# Substitutions in a nanobody designed against a head-tail adaptor protein

The target was a head-tail adaptor protein from *Aurantimonas coralicida*, possibly just one domain of it. Its site combined strand edges, helices and loops, with acidic side chains set among small hydrophobic patches.

Target sequence: MTIDFAGLLDAPAYEIFGVEAVLTPVGRLPLTLDVLNHIVEVEEAGDSGVVVPTVRPAVDLQLADLAPAGFGREDLVKAEVTFGGVRYRVLATAPTSNARELRLILIEDA

Starting nanobody, 113 residues: QVQLVESGGGLVQPGRSLRLSCAASGYTGIFARMAWYRQAPGKQRELVASIYTGGSTNYADSVKGRFTISRDNGKNTVYLQMNSLKPEDTAVYYCNVRRGKYWGQGTQVTVSS

In silico complex, binder last:
């Protein structure tokens, strides 16, 4: 018997704490999925070129949800993410402490 | 508008099996989470099982080991294999996407001698 740790460990957390988002990579059909909402600090170059910490919205998603929907990690930069009635754009992806997850660093889309 | 159609319910004796299916239409994208809920007379609707496109699943404790949720990969179709059915499994079973937003009409499952 093969144990699916992603199915036994991650899915309960997303079931309990997840919020529903719509992820639409550029030129692709949308994926409606559960995400974990965060605020993260990232280092960015400001207008003066000096790297400073910047606070950004972020979401974590279950990495295994992407491939069956036809998405690779490379498809996600510049993708649209909508949740809580707000539209965001993906600036970057990042790992989390959980190798089965992927973090999307977001900017609110005007 | 998203429409969900359940099928596969019926009257069966205790210990027998049924397979439910549900297809979502009217949406061109993918729902990463699909779920089955049930509601017995006089009770609140309860989660039976959920499945994500990546294959991860959740089950209510009362059905673990007896029921199996599955889906067609990359599609908005979900199934529930119900084995070793008991009278307490009697309920209307509902398919759900969008966490409480889109529900089917339900399919009756009755387990009785």
């Amino acid at each position: 018997m093969t144990i699916d740790f992603a199915g036994l460990l991650d899915a309960p957390a997303y079931e309990i704490f997840g919020v529903e988002a719509v992820l639409t990579p550029v030129g692709r059909l949308p994926l409606t999925l559960d995400v974990l909402n965060h605020i993260v600090e990232v280092e960015e170059a400001g207008d003066s070129g000096v790297v400073v910490p910047t606070v950004r919205p972020a979401v974590d998603l279950q990495l295994a949800d992407l491939a069956p929907a036809g998405f690779g990690r490379e498809d996600l930069v510049k993708a649209e993410v909508t949740f809580g009635g707000v539209r965001y754009r993906v600036l970057a992806t990042a790992p989390t402490s959980n190798a089965r997850e992927l973090r999307l660093i977001l900017i609110e889309d005007a | 508008q998203v429409q969900l159609v359940e099928s596969g319910g019926g009257l069966v004796q205790p210990g027998r099996s049924l397979r439910l299916s549900c297809a979502a239409s009217g949406y061109t994208g993918i729902f990463a989470r699909m779920a089955w809920y049930r509601q017995a007379p006089g009770k609140q609707r309860e989660l039976v099982a959920s499945i994500y496109t990546g294959g991860s699943t959740n089950y209510a404790d009362s059905v673990k080991g007896r029921f199996t949720i599955s889906r067609d990969n990359g599609k908005n179709t979900v199934y529930l294999q119900m084995n070793s059915l008991k009278p307490e499994d009697t309920a209307v079973y509902y398919c759900n996407v969008r966490r409480g937003k889109y529900w089917g009409q339900g399919t009756q499952v009755t387990v009785s001698s």

Both chains are numbered sequentially, without an antibody numbering scheme. All structures here were predictions, and every effect on binding was computed from them rather than measured.

In the starting model, the binder's CDR1 loop ran along target P30 to L33, pairing backbone to backbone through I30 and A32, while its R33 formed a salt bridge with target E15. CDR2 reached target A11, E15, D34, Q62, D65 and P68. In CDR3, R98 paired with target E20, and R99 with target E15 and D34.

Each variant was made from, and compared with, the best design so far, called the template. All substitutions were in the binder.

## K101→S

K101→S was predicted to be tolerated, ranking about level with the template. Neither side chain held a steady contact from this CDR3 position, although the binder's contacts around target A64 and D65 shifted. The template kept its lysine.

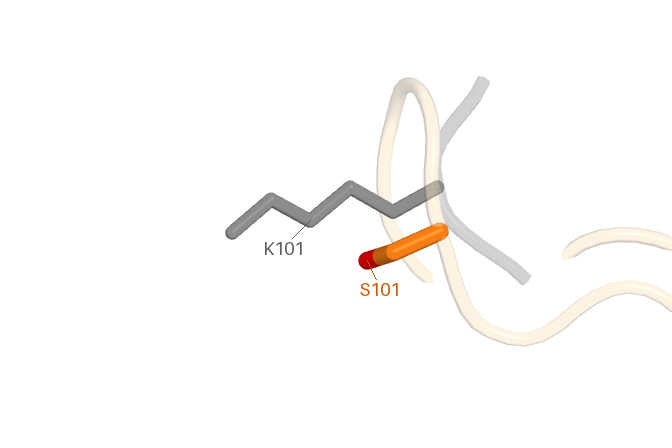
K101→S, with no target residue near enough to draw; in the close-ups, old side chains are gray, new ones orange and target residues blue. Throughout, dashed lines are the polar contacts of just the one model drawn; the description keeps to bonds found in a majority of the models.

## I30→K and S50→M

The variant combining I30→K and S50→M ranked worse, and its placement on the target was uncertain. In CDR1, I30 had rested against target L31, and in CDR2, S50 had hydrogen-bonded to target E15. Lysine brought charge to a hydrophobic contact and methionine removed a hydroxyl, so either could have been responsible.

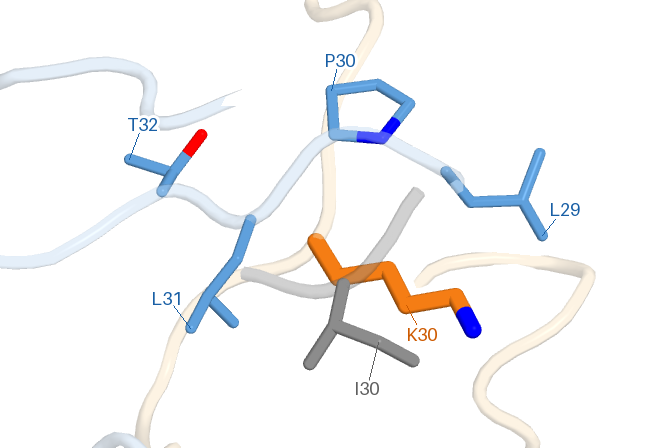
I30→K beside target L29, P30, L31 and T32.

## T28→A

The calculation favored T28→A, which became the template. Both threonine and alanine only grazed target L29, but the binder's neighboring Y27 gained a contact with target P30. A smaller side chain may have let CDR1 settle closer, though the contacts at position 28 did not themselves explain the gain.

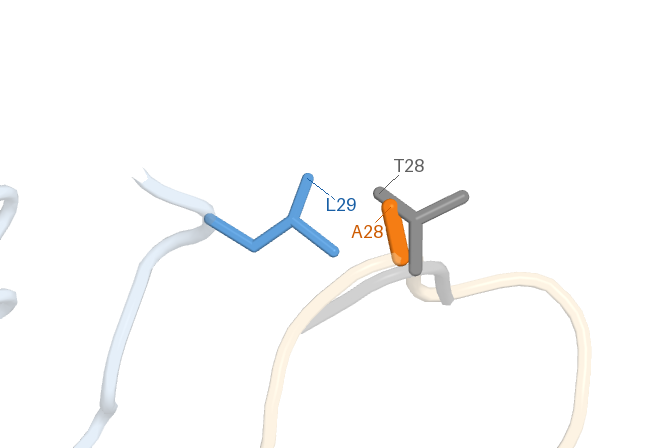
T28→A next to target L29.

## Y52→H

Y52→H ranked far worse. The CDR2 tyrosine had lain against target D34 and hydrogen-bonded to it, whereas histidine made those contacts with target D65. The binder also lost hydrogen bonds from T53 and G54 to D65, and from S56 to target Q62. The shorter ring apparently could not reach D34 and unsettled its neighbors.

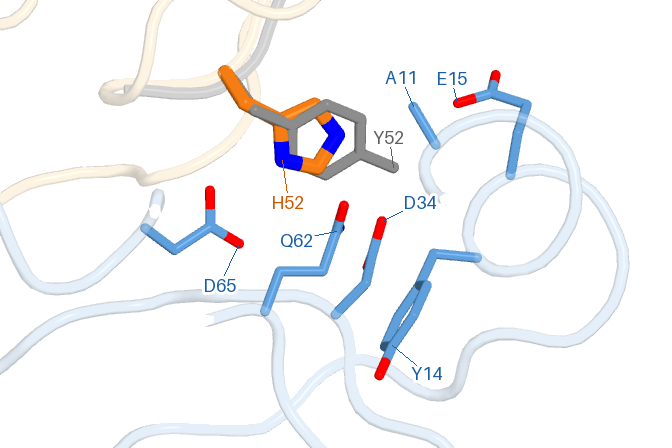
Y52→H among target E15, D34, Q62 and D65.

## Y52→L

Y52→L was predicted to be highly damaging, and no reliable arrangement of the complex emerged. Leucine offered hydrophobic bulk but could not reproduce the hydrogen bond to target D34. Taken with histidine, this suggested that the position needed both reach and a polar tip.

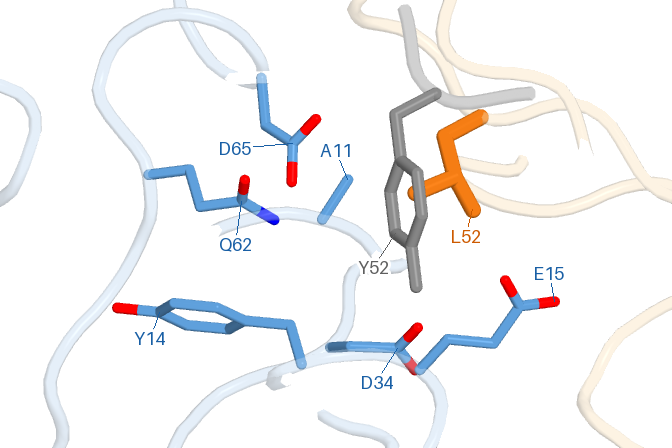
Y52→L with target E15, D34, Q62 and D65.

## R33→T

The calculation strongly disfavored R33→T and could not settle where the binder sat. This CDR1 arginine had supplied a salt bridge to target E15. Threonine, short and neutral, probably left that carboxylate without an important partner.

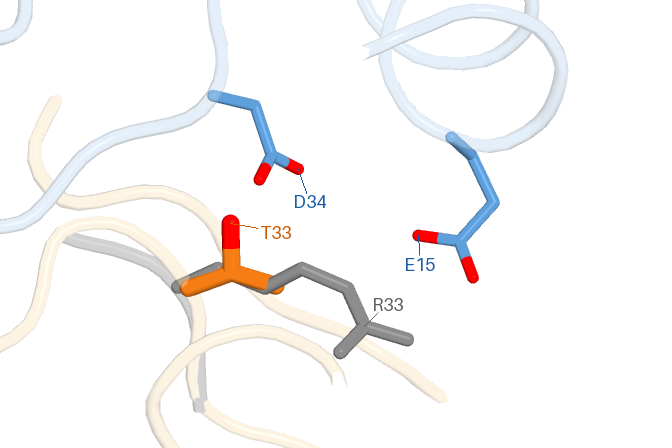
R33→T near target E15 and D34, with the variant superimposed on the template's pose.

## Y52→R and S56→Y

Together, Y52→R and S56→Y ranked worse. R52 formed salt bridges with target D34 and D65, while Y56 exchanged serine's contact with target A11 and hydrogen bond to Q62 for contacts with A6 and A64. The binder's T53 and G54 lost hydrogen bonds to D65, and its Y27 left target P30. The new charge pairs seemingly did not offset these losses, though neither substitution could be blamed alone.

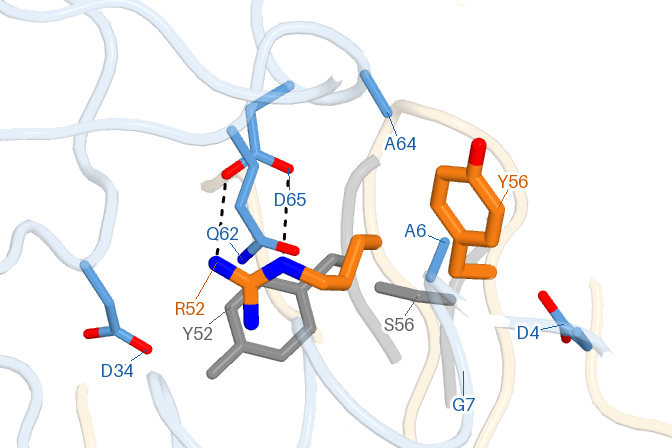
Y52→R and S56→Y with target A6, D34, Q62, A64 and D65.

## A28→R

A28→R was disfavored by the calculation. Arginine lay more fully against target L29 than alanine had, and the binder's N58 gained a hydrogen bond to the backbone of target A11. These added contacts did not explain the decline, although a large charged residue may have been a poor neighbor for leucine. Alanine stayed.

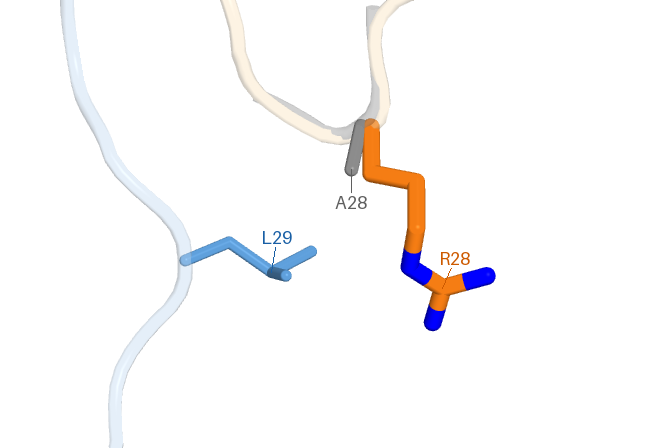
A28→R beside target L29.

## R33→Y and G54→D

Pairing R33→Y with G54→D was predicted to be very damaging, leaving the binding geometry unresolved. Tyrosine removed the positive charge facing target E15. In CDR2, aspartate put a negative charge where glycine's backbone had hydrogen-bonded to target D65, inviting repulsion. Either substitution might have been enough.

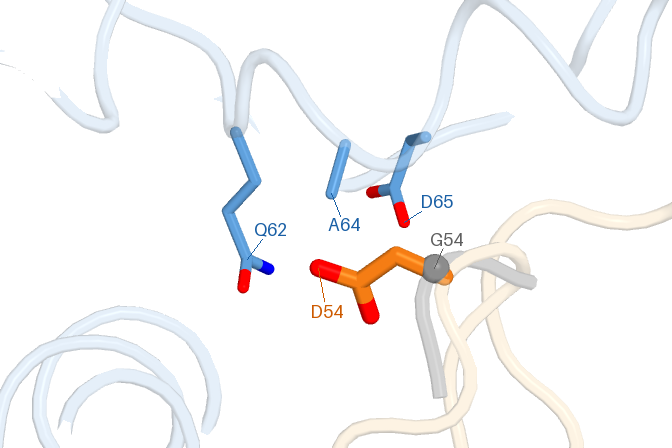
G54→D near target Q62, A64 and D65, with the variant overlaid on the template's pose.

## G29→S and Y52→R

G29→S with Y52→R ranked far worse and gave no trustworthy pose. G29 had only brushed target L29 and P30, but its flexibility may have helped shape CDR1. Arginine again displaced the tyrosine contacting target D34. It had allowed a defined complex alongside Y56, so the partner substitution may have mattered too.

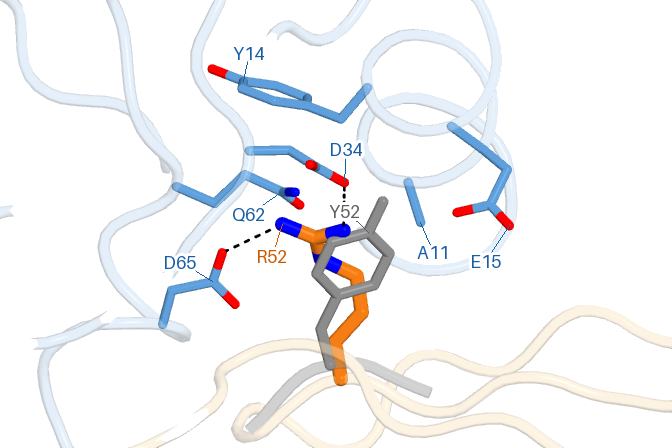
Y52→R among target E15, D34, Q62 and D65.

## I30→V and A32→Y

The combination of I30→V and A32→Y was heavily disfavored, with no dependable docking. Both positions had paired with the target's backbone at T32. Valine shortened the side chain against target L31, and tyrosine put a large ring where a methyl group had met target L33. Crowding was a plausible cause, but was not tested separately.

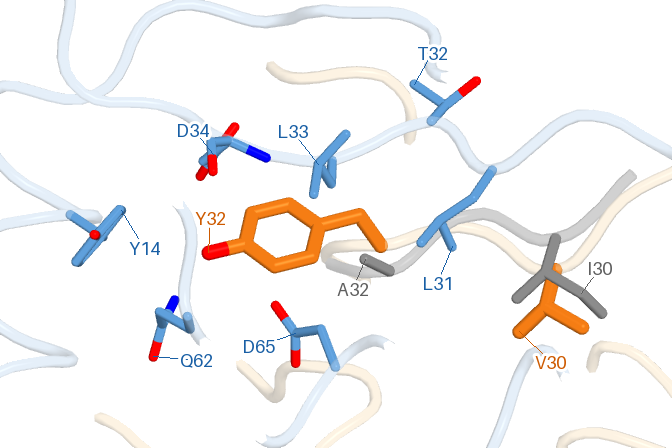
I30→V and A32→Y near target L31, T32, L33 and D34, with the variant placed in the template's pose.

## I30→T and R98→K

I30→T plus R98→K ranked far below the template, and the binder's position became uncertain. Threonine made the contact with target L31 smaller and more polar. Lysine kept the charge that had paired with target E20 but changed its geometry. The two effects could not be separated.

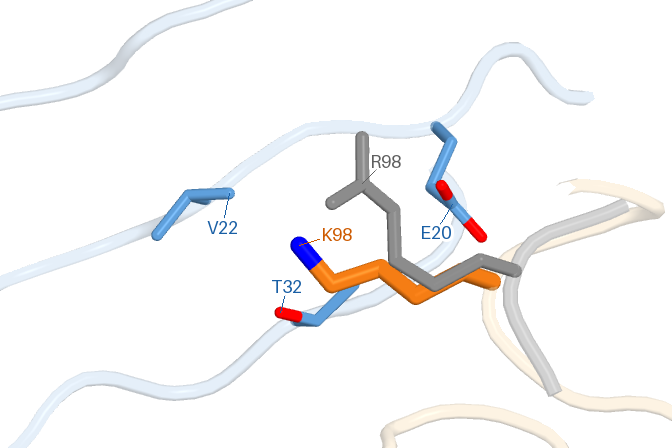
R98→K near target E20, V22 and T32, with the variant superimposed on the template's pose.

## A32→V and R33→A

A32→V and R33→A together were predicted to be severely damaging, and the complex was poorly defined. Valine added a branched side chain beside target L33, while alanine removed the salt bridge to target E15. Given the threonine result, losing R33 could have sufficed, so little was learned about valine.

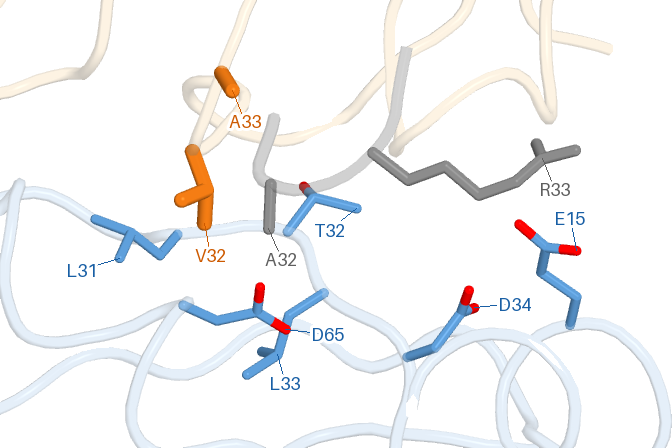
A32→V and R33→A with target E15, T32, L33 and D34.

## R98→S

R98→S was predicted to be advantageous and was carried forward. Arginine had stretched across target E20 and T32, forming a salt bridge with E20, whereas serine simply hydrogen-bonded to E20. Next door, the binder's R99 gave up its salt bridge to target E15 and settled against D34. A compact side chain may have given CDR3 room to fit, at the affordable cost of some charge pairing.

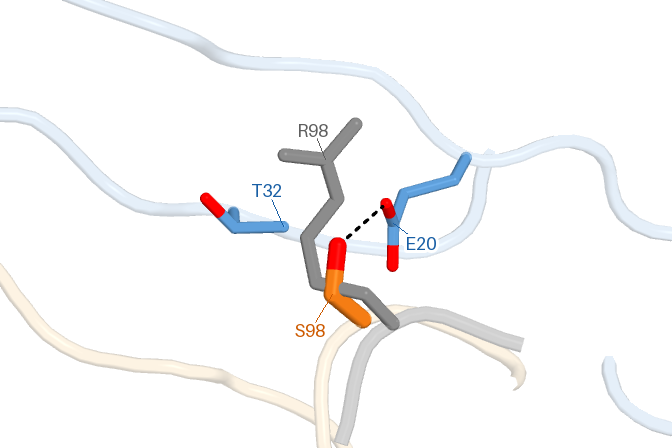
R98→S beside target E20 and T32.

## R33→I

R33→I ranked much worse, with no credible placement of the binder. Isoleucine could offer target E15 neither a charge nor a side-chain hydrogen bond. Hydrophobic bulk thus failed as threonine had, supporting the inference that the salt bridge was an anchor.

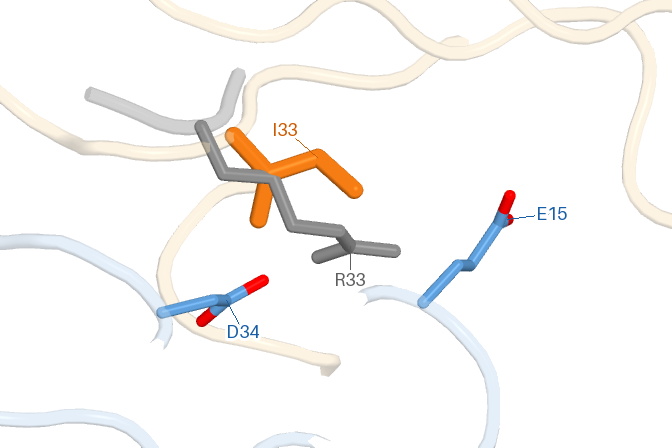
R33→I near target E15 and D34.

## T53→S and N58→I

The variant with T53→S and N58→I ranked better and became the template. S53 kept threonine's hydrogen bonds to target D65 and its contact with P68, and added a bond to D65 from its own backbone. I58 covered target P12 as well as the A11 and E15 that asparagine had touched, although the binder's S56 lost its bond to target Q62. A snugger CDR2, broader hydrophobic contact or both could have explained the gain.

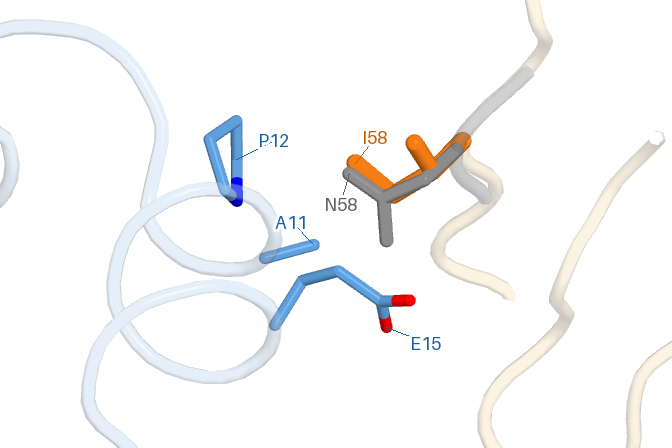
N58→I against target A11, P12 and E15.

## K101→A

K101→A left the ranking essentially unchanged. Like lysine and serine, alanine made no lasting contact with the target, consistent with a position outside the interface. Lysine was retained.

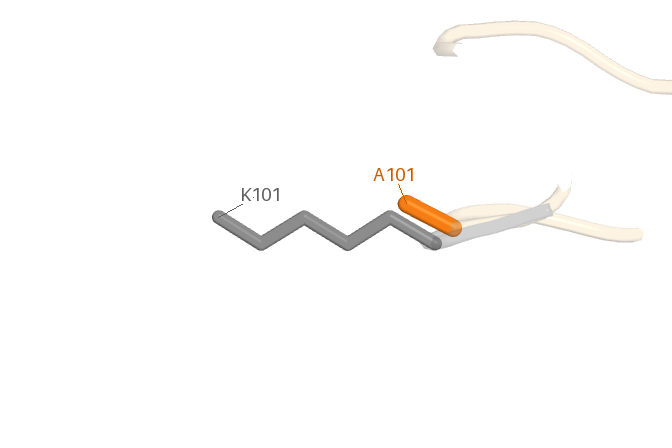
K101→A, with no target residue close enough to appear.

## I58→G

The calculation disfavored I58→G. Glycine gave up the contacts with target P12 and E15 and only skimmed A11. The binder's Y52 gained contact with E15 and its S56 regained the bond to target Q62, but these apparently did not compensate. This supported a role for the isoleucine side chain without showing how much of the earlier gain it had supplied.

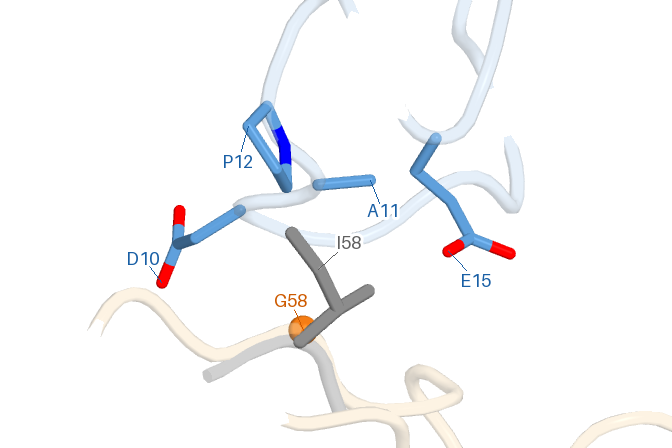
I58→G with target A11, P12 and E15.

## A32→I and R99→L

A32→I with R99→L was predicted to be strongly damaging, and no convincing complex formed in the model. Isoleucine added bulk where alanine had fitted against target L33 and D65. Leucine removed R99's salt bridge to target D34 and its hydrogen bonding to the backbone of target Y14 and E15. Either change could have disrupted the fit.

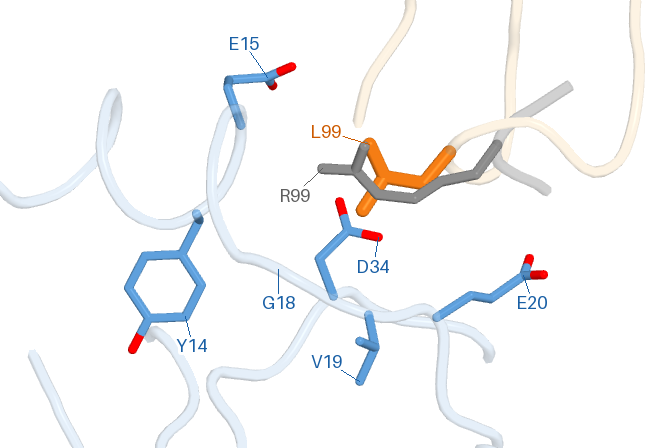
R99→L near target Y14, E15, E20 and D34.

## The resulting design

The best design carried T28→A, T53→S, N58→I and R98→S. It ranked far better than the starting nanobody, and its interface was predicted with confidence.

Final sequence: QVQLVESGGGLVQPGRSLRLSCAASGYAGIFARMAWYRQAPGKQRELVASIYSGGSTIYADSVKGRFTISRDNGKNTVYLQMNSLKPEDTAVYYCNVSRGKYWGQGTQVTVSS

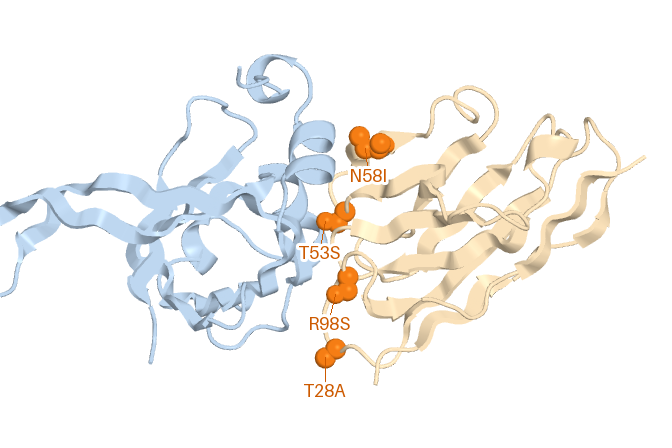
The final complex, with the target pale blue, the binder pale orange and side chains that differ from the start as orange spheres.

## What this target wants from a binder

The predictions favored arginine at binder position 33, facing target E15, and tyrosine at 52, which in the final model hydrogen-bonded to both target E15 and D34. Every replacement of either ranked lower. The favored design also kept S50 on target E15 and R99 on target D34, though these were changed only in pairs.

Along the target's P30 to L33 stretch, the preferred CDR1 kept its backbone pairing, with aromatic Y27 and F31, hydrophobic I30 and a small A32. Variants that altered 30 or enlarged 32 all fared poorly, always alongside another substitution.

Elsewhere, the calculation favored alanine at binder position 28, serine at 98 beside target E20, small S53 and G54 against target D65, and isoleucine at 58 over target A11 and P12. Position 101 was indifferent to the residues tried. The predictions argued against stripping away the partners of target E15 and D34, crowding CDR1, or assuming that more salt bridges would make a better binder.